Editing a minibinder against ribosomal protein eL20

The target is large ribosomal subunit protein eL20 from Methanopyrus kandleri.

Target sequence: MSEVKVFEVRGTFRMGDEPRQPFTRQVPATSEEEALEKVYSDLGSEHGVSRMEIQIEEIREIDPSKVEDPILRRLLGVEE

Starting binder: MSERLLESAREKLEKYGLDFDEVLEAYKEGGHELVEEIFEEKFEEFEGVDPEEKDRALNVVLAVLSIKAKEEAQ

The two are predicted to dock like this:
Amino acid sequence: MSEVKVFEVRGTFRMGDEPRQPFTRQVPATSEEEALEKVYSDLGSEHGVSRMEIQIEEIREIDPSKVEDPILRRLLGVEE
Amino acid sequence: MSERLLESAREKLEKYGLDFDEVLEAYKEGGHELVEEIFEEKFEEFEGVDPEEKDRALNVVLAVLSIKAKEEAQ
């Protein structure tokens, strides 16, 4: 049984002719592949960008107890 | 990036008869566009492939390629 982890994904995206914008996302997932799918989906939903406009630069697993995002901390059950 | 993700990208490419190192060179020369074109041509050679599975494979492969290209450029 795979346990839920948190992955931090960093990179850039570009909308048309605008300068590249950096992004950092922490997502709950059971694998790096699932984390990537969530990031592509989130960026597409929020900014209307496709994978051709997204460049992933780094993906790493982080300790759930060290997650800073209060919404994600609540979902992971690390809050009181 | 873990070695497991890198290996996963190699396996996805091998499923379509593609070599990772050759595709990485194509990525460095033609970016996402060239790699997607190569993948699409191979996809047409393989009947019965789920379009969603192909899309997920491209997402993983392109992410791995961009990370590797950045590492080698630094």

Every structure and binding outcome here comes from computational prediction, and nothing was measured.

The first variant carries K12Y, in helix 1 of the binder, where the lysine forms a salt bridge with target E33. The predicted complex is likely no different in strength from the starting one. Tyrosine only grazes E33, which suggests that the bridge contributes little. The starting binder remains the working design, the one on which new edits are made.

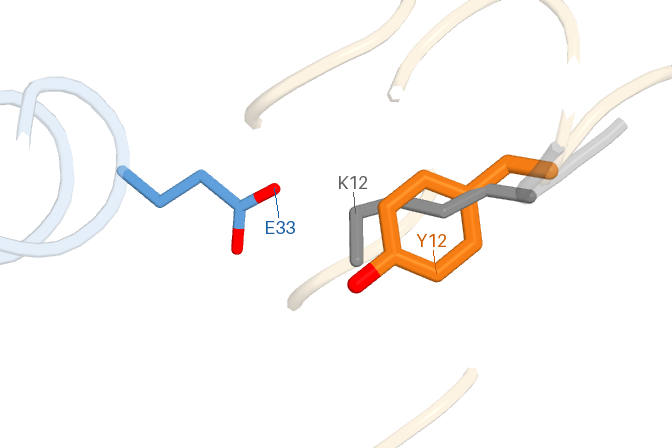
K12Y beside target E33, with the old side chain gray, the new one orange and target residues blue. Throughout, dashed lines are the polar contacts of just the one model drawn; the description keeps to bonds found in a majority of the models.

The next variant combines L5Y, E36D and A63I. L5 rests on target E32 and L36, binder E36 in helix 3 meets target R51 and M52, and A63 in helix 4 touches target L36 and I56. The prediction is a large impairment. No reliable pose emerges. Larger side chains may crowd target L36, but no single edit can be blamed.

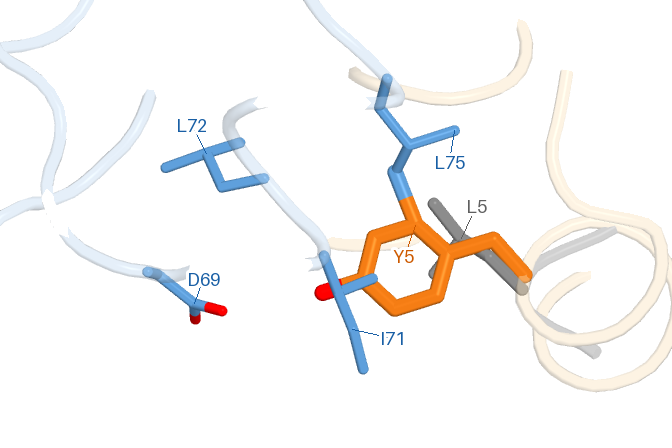
L5Y with target D69, I71, L72 and L75, the old binder overlaid on the new pose.

K12Y returns with R56S and A63K, changing residues that contact target E33, E37, and L36 with I56, respectively. Together they give a predicted affinity that is severely compromised. Again the binder cannot be placed with confidence. Both such variants enlarge A63, hinting that space there is limited.

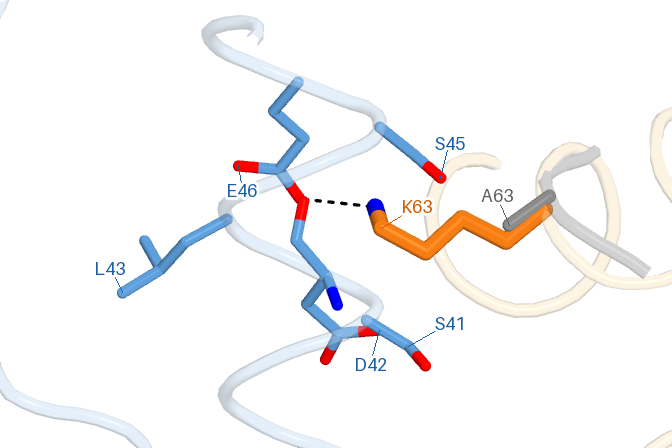
A63K with target S41, D42, L43, S45 and E46, the old binder overlaid on the new pose.

Now consider E36Y, N59W and I67L. Binder E36 pairs with target R51, N59 hydrogen-bonds to target Y40 and R51, and I67 lies against target I56 and E57. Predicted binding is preserved. Tryptophan covers target Y40, R51 and M52, and leucine extends to E58 and I59. The added packing may offset the loss of salt bridges to R51.

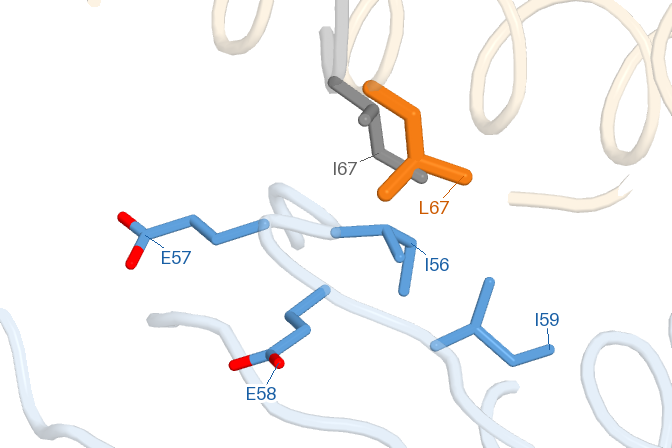
I67L with target I56, E57, E58 and I59.

S66Y replaces a helix 4 serine that hydrogen-bonds to the backbone of target I56. The modelled complex is likely looser than with the working design. Tyrosine leans on target Q55 and E57, but the backbone bond disappears and binder I67 stops packing on I56. A short side chain probably lets the helix sit closer to this strand.

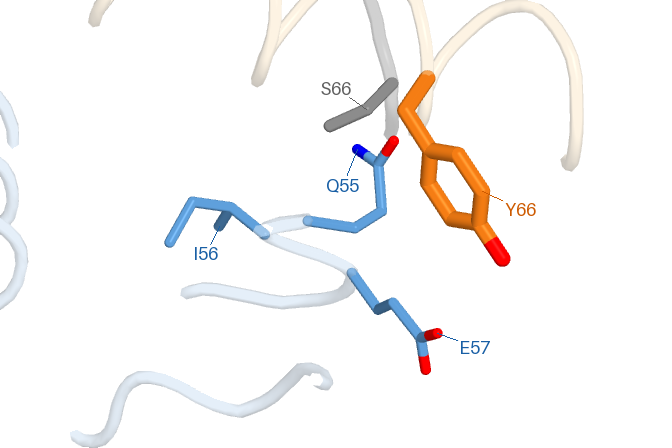
S66Y with target Q55, I56 and E57.

H32F, D55W and N59D all alter partners of target R51: H32 bonds to its backbone, D55 pairs with its charge, and N59 hydrogen-bonds to it. The computed result is a probable impairment. D59 gains a salt bridge to R51, but W55 hardly reaches it, and F32 lies on target M52 and Q55 without the backbone bond. Binder E36 loses its bridge too, so the polar losses may outweigh the gain.

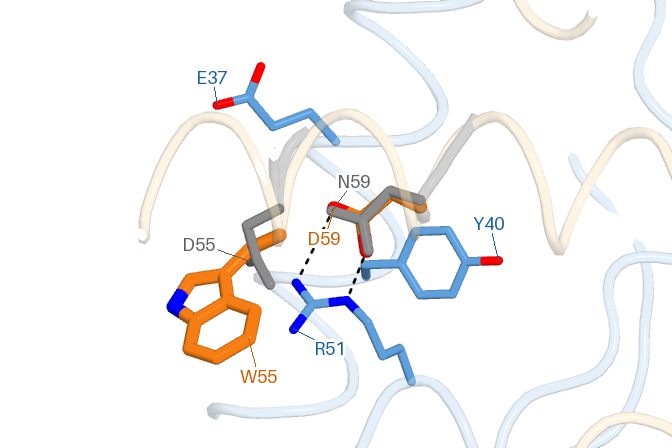
N59D and D55W with target E37, Y40 and R51.

H32L changes only the helix 3 histidine, which touches target M52 as well as the R51 backbone. It gives a predicted affinity that is conserved. Leucine keeps the M52 contact but has no polar side chain to offer, suggesting that the histidine's hydrogen bond is dispensable.

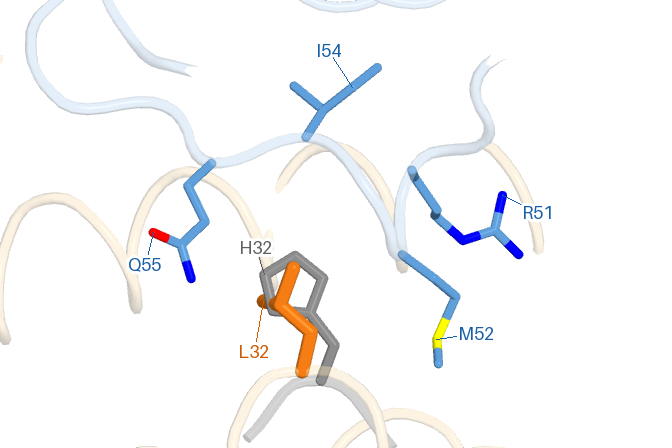
H32L with target R51, M52, I54 and Q55.

In the variant with E33F, E36M and L58Q, the old binder residues touch target M52, both M52 and R51, and R51, respectively. Binding is expected to hold steady. F33 stays on M52, M36 packs against both without the salt bridge, and Q58 adds a hydrogen bond to R51. This patch seems to accept varied chemistry.

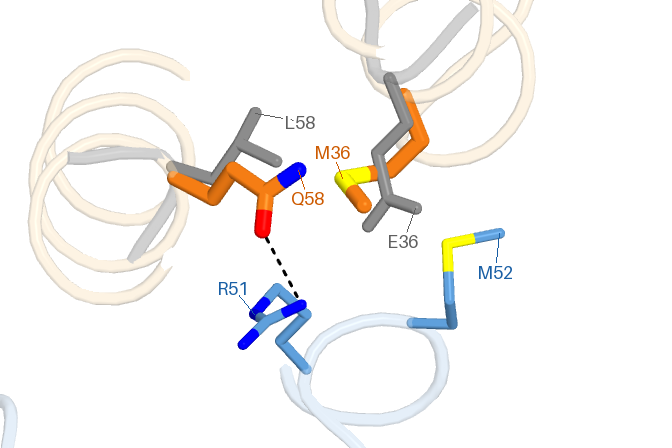
E36M and L58Q with target R51 and M52.

Next come V23Q, N59D and A63G. V23 in helix 2 has no lasting target contact, N59 bonds to target Y40 and R51, and A63 sits on target L36 and I56. The predicted complex is likely as tight as before. D59 forms a salt bridge with R51 and the G63 backbone bonds to Y40, gains perhaps cancelled by losing the alanine's packing and contacts elsewhere.

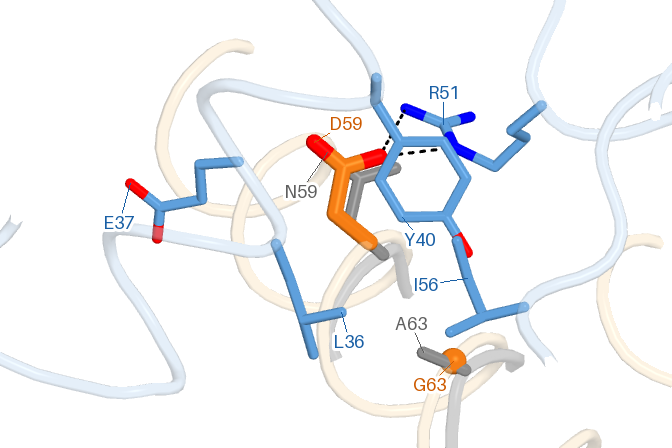
N59D and A63G with target L36, E37, Y40, R51 and I56.

K70F replaces a helix 4 lysine that lies along target E57 and forms a salt bridge with it. The prediction is a probable improvement, and this variant becomes the working design. Phenylalanine keeps the packing without the charge pair. No new contact explains the gain, though a ring may cover the glutamate's carbon chain better than a flexible lysine does.

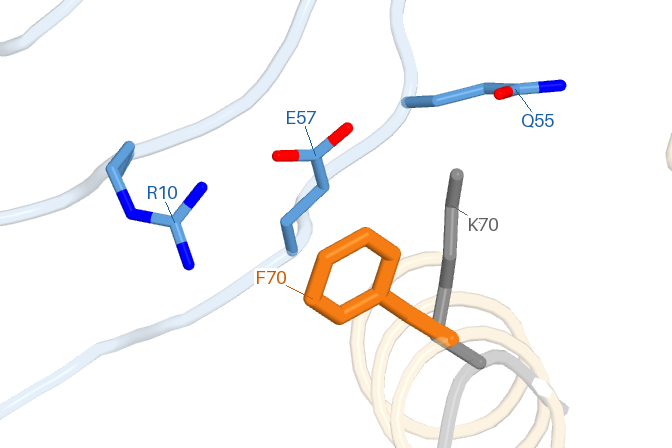
K70F with target R10, Q55 and E57.

On that background, I67H changes the isoleucine resting on target I56 and E57. It gives a computed affinity that is compromised. H67 makes hydrogen bonds with the backbone of both residues but loses the packing. Nonpolar contact apparently matters more here, perhaps because a polar ring is costly to strip of water.

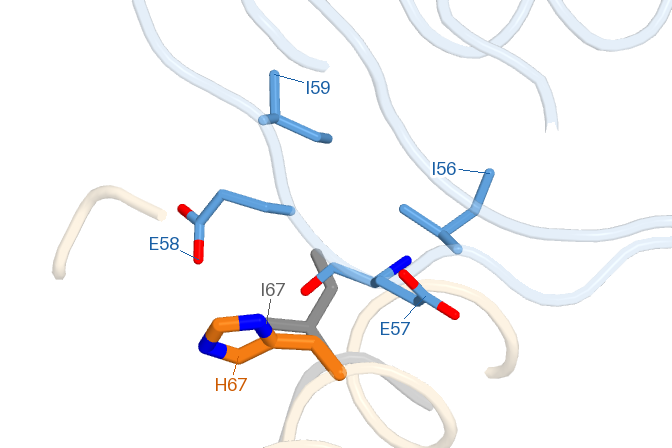
I67H with target I56, E57, E58 and I59.

Another variant joins H32N, N59D and V60I. In the working design, H32 touches target R51 and M52 and bonds to the I54 backbone, N59 bonds to target Y40 and R51, and V60 touches target E33. Predicted binding is improved, and all three edits are carried forward. N32 bonds to the backbone of target R51, M52 and I54. D59 forms a salt bridge with R51, despite sitting near the like charge of target E37, and I60 reaches target L36 as well as E33. Each change is plausible as a source of the gain, but their shares cannot be separated.

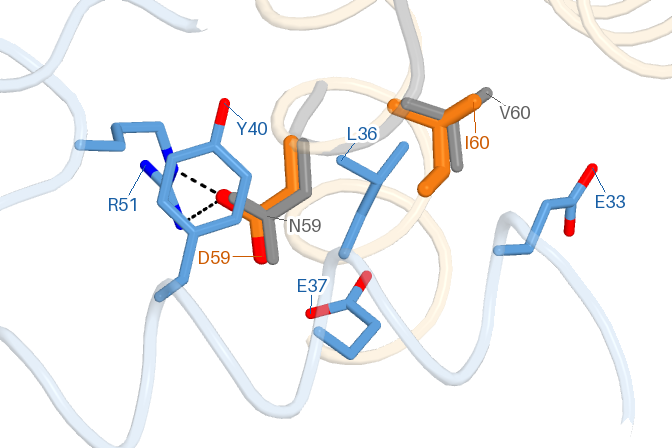
N59D and V60I with target E33, L36, E37, Y40 and R51.

D59N, I60V and F70K restore starting residues where the binder now contacts target R51, L36 and E57, among others. The modelled complex is likely looser than with the working design. Position 59 loses its salt bridge and position 60 its reach to L36, so N32 alone does not sustain the gains. K70 pairs with E57 again but lies near target R10, a repulsion that may help explain the preference for phenylalanine.

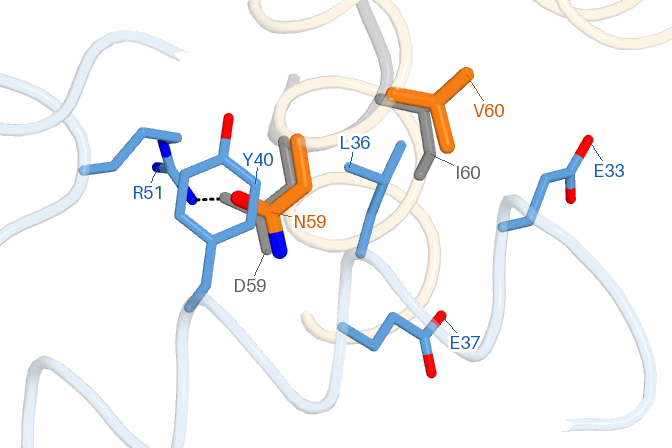
D59N and I60V with target E33, L36, E37, Y40 and R51.

A63G removes the methyl group that now touches target L36, Y40 and I56. In the prediction it is probably a wash. Glycine trades that packing for a backbone hydrogen bond to Y40. Smallness seems to matter more at this position than the methyl itself.

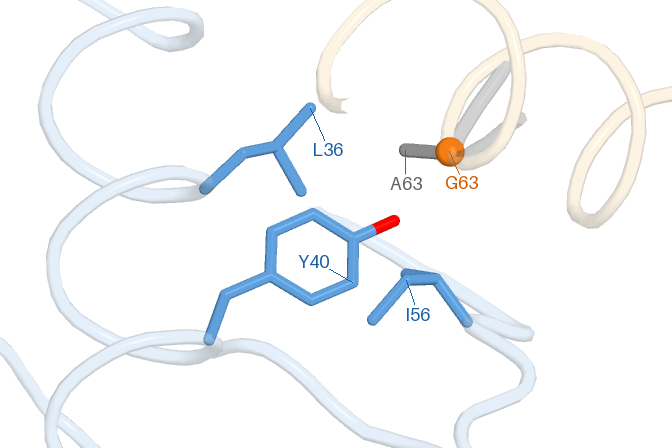
A63G with target L36, Y40 and I56.

A63G is then combined with K12Y and F46A. Besides the alanine's packing, this alters the lysine paired with target E33 and a loop phenylalanine with no persistent target contact. The expected affinity is about the same. G63 again bonds to target Y40, while neither Y12 nor A46 engages the target steadily, further evidence that the K12 bridge is optional.

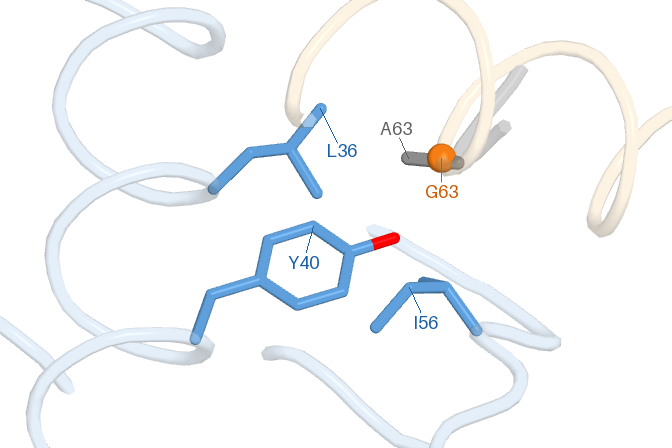
A63G in the combined variant, with target L36, Y40 and I56.

S2R, L5H and F70N edit both ends of the binder. S2 hydrogen-bonds to target E32, L5 lies on target E32 and L36, and F70 covers target E57. Predicted binding is greatly impaired. The pose is too uncertain to assign contacts. Making nonpolar contacts polar could be responsible, as could disturbing the serine's bonds.

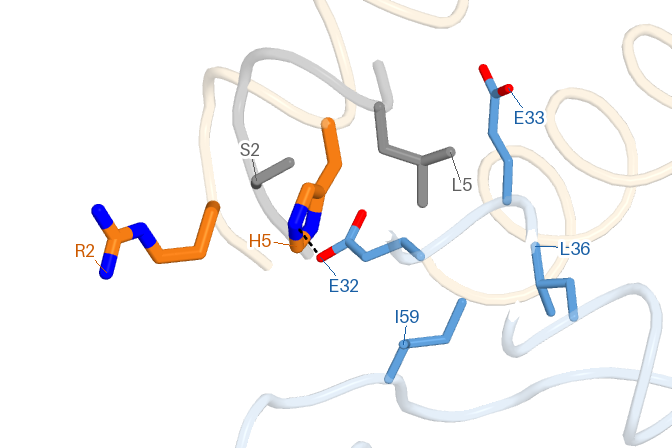
L5H and S2R with target E32, E33, L36 and I59.

I67M replaces an isoleucine that packs against target I56 and shares a backbone hydrogen bond with it. The computed complex is likely no tighter or looser. Methionine keeps both interactions and spreads over target E57, E58 and I59, while binder D55 loses its bridge to target R51. As with leucine, a nonpolar replacement appears acceptable, though wider contact brings no evident gain.

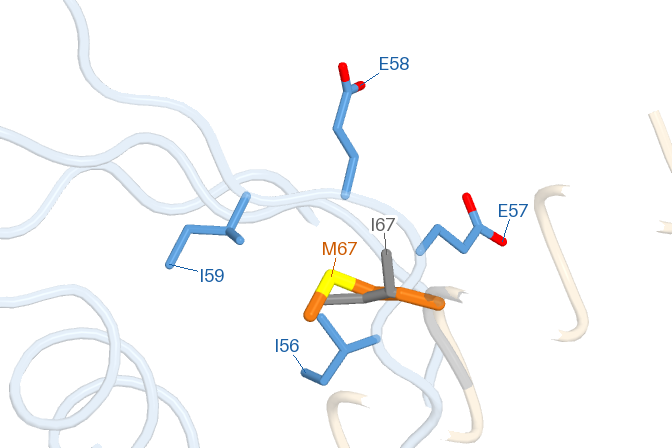
I67M with target I56, E57, E58 and I59.

D21E and V23Q in helix 2, with F39M in helix 3, change residues that make no stable contact with the target. The prediction is a probable improvement, and the variant becomes the working design. The new residues also stay off the interface, although binder E36 regains its salt bridge with target R51. The contacts do not really explain the result, which may reflect how the binder's own helices settle.

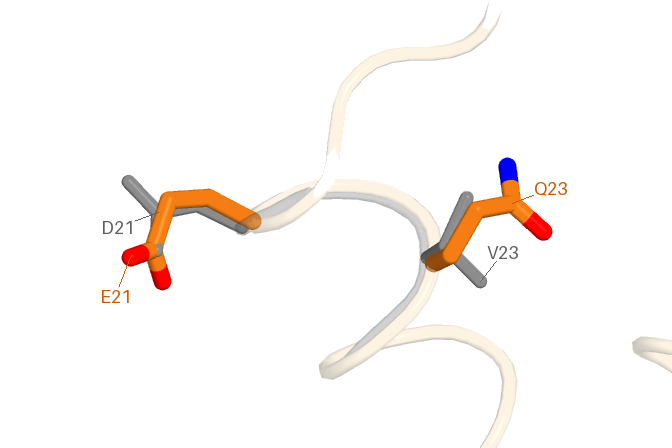
D21E and V23Q, with no target residue near enough to draw.

E36D shortens the binder glutamate that pairs with target R51 and touches M52. It gives a predicted affinity that is conserved, and the working design stays. Aspartate keeps the M52 contact but loses the bridge, so that bridge is unlikely to explain the preceding gain. The result also points toward L5Y or A63I as the trouble in the earlier variant containing E36D.

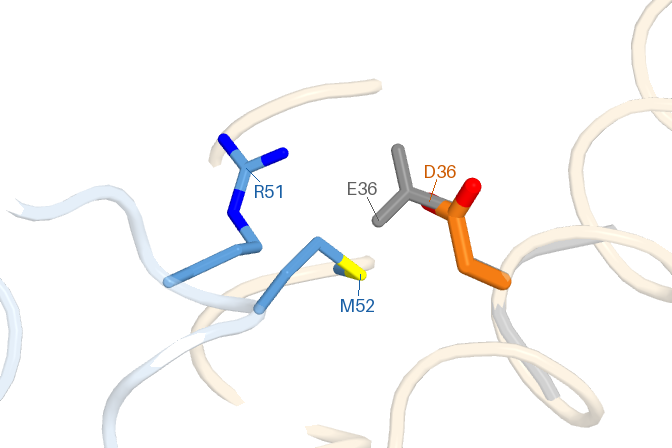
E36D with target R51 and M52.

The best design overall carries D21E, V23Q, H32N, F39M, N59D, V60I and K70F. It is predicted to bind far better than the start, with a confidently modelled interface.

Final binder: MSERLLESAREKLEKYGLDFEEQLEAYKEGGNELVEEIMEEKFEEFEGVDPEEKDRALDIVLAVLSIKAFEEAQ

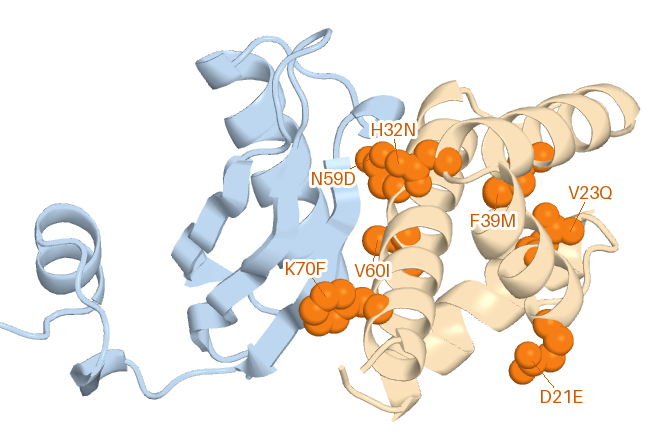
The whole final complex, with the target pale blue, the binder pale orange and side chains that differ from the start as orange spheres.

The predictions favor a binder whose helix 4 carries most of the interface. Against target L36, Y40 and the strand around I56 and E57, they favor alanine or glycine at binder position 63, a small hydrogen-bonding serine at 66, a nonpolar chain at 67, and phenylalanine over lysine at 70. They also favor, as a set, asparagine at 32 for the target's backbone, aspartate at 59 for target R51, and isoleucine at 60 for target E33 and L36. Away from the interface, binder E21, Q23 and M39 help as a group for unclear reasons, whereas the salt bridges from binder positions 12 and 36 appear expendable.

The predictions argue against tyrosine at 66 and histidine at 67. On the less certain evidence of combined edits, they also argue against enlarging position 63, replacing binder S2 and L5 beside target E32, or removing several polar partners of target R51 at once.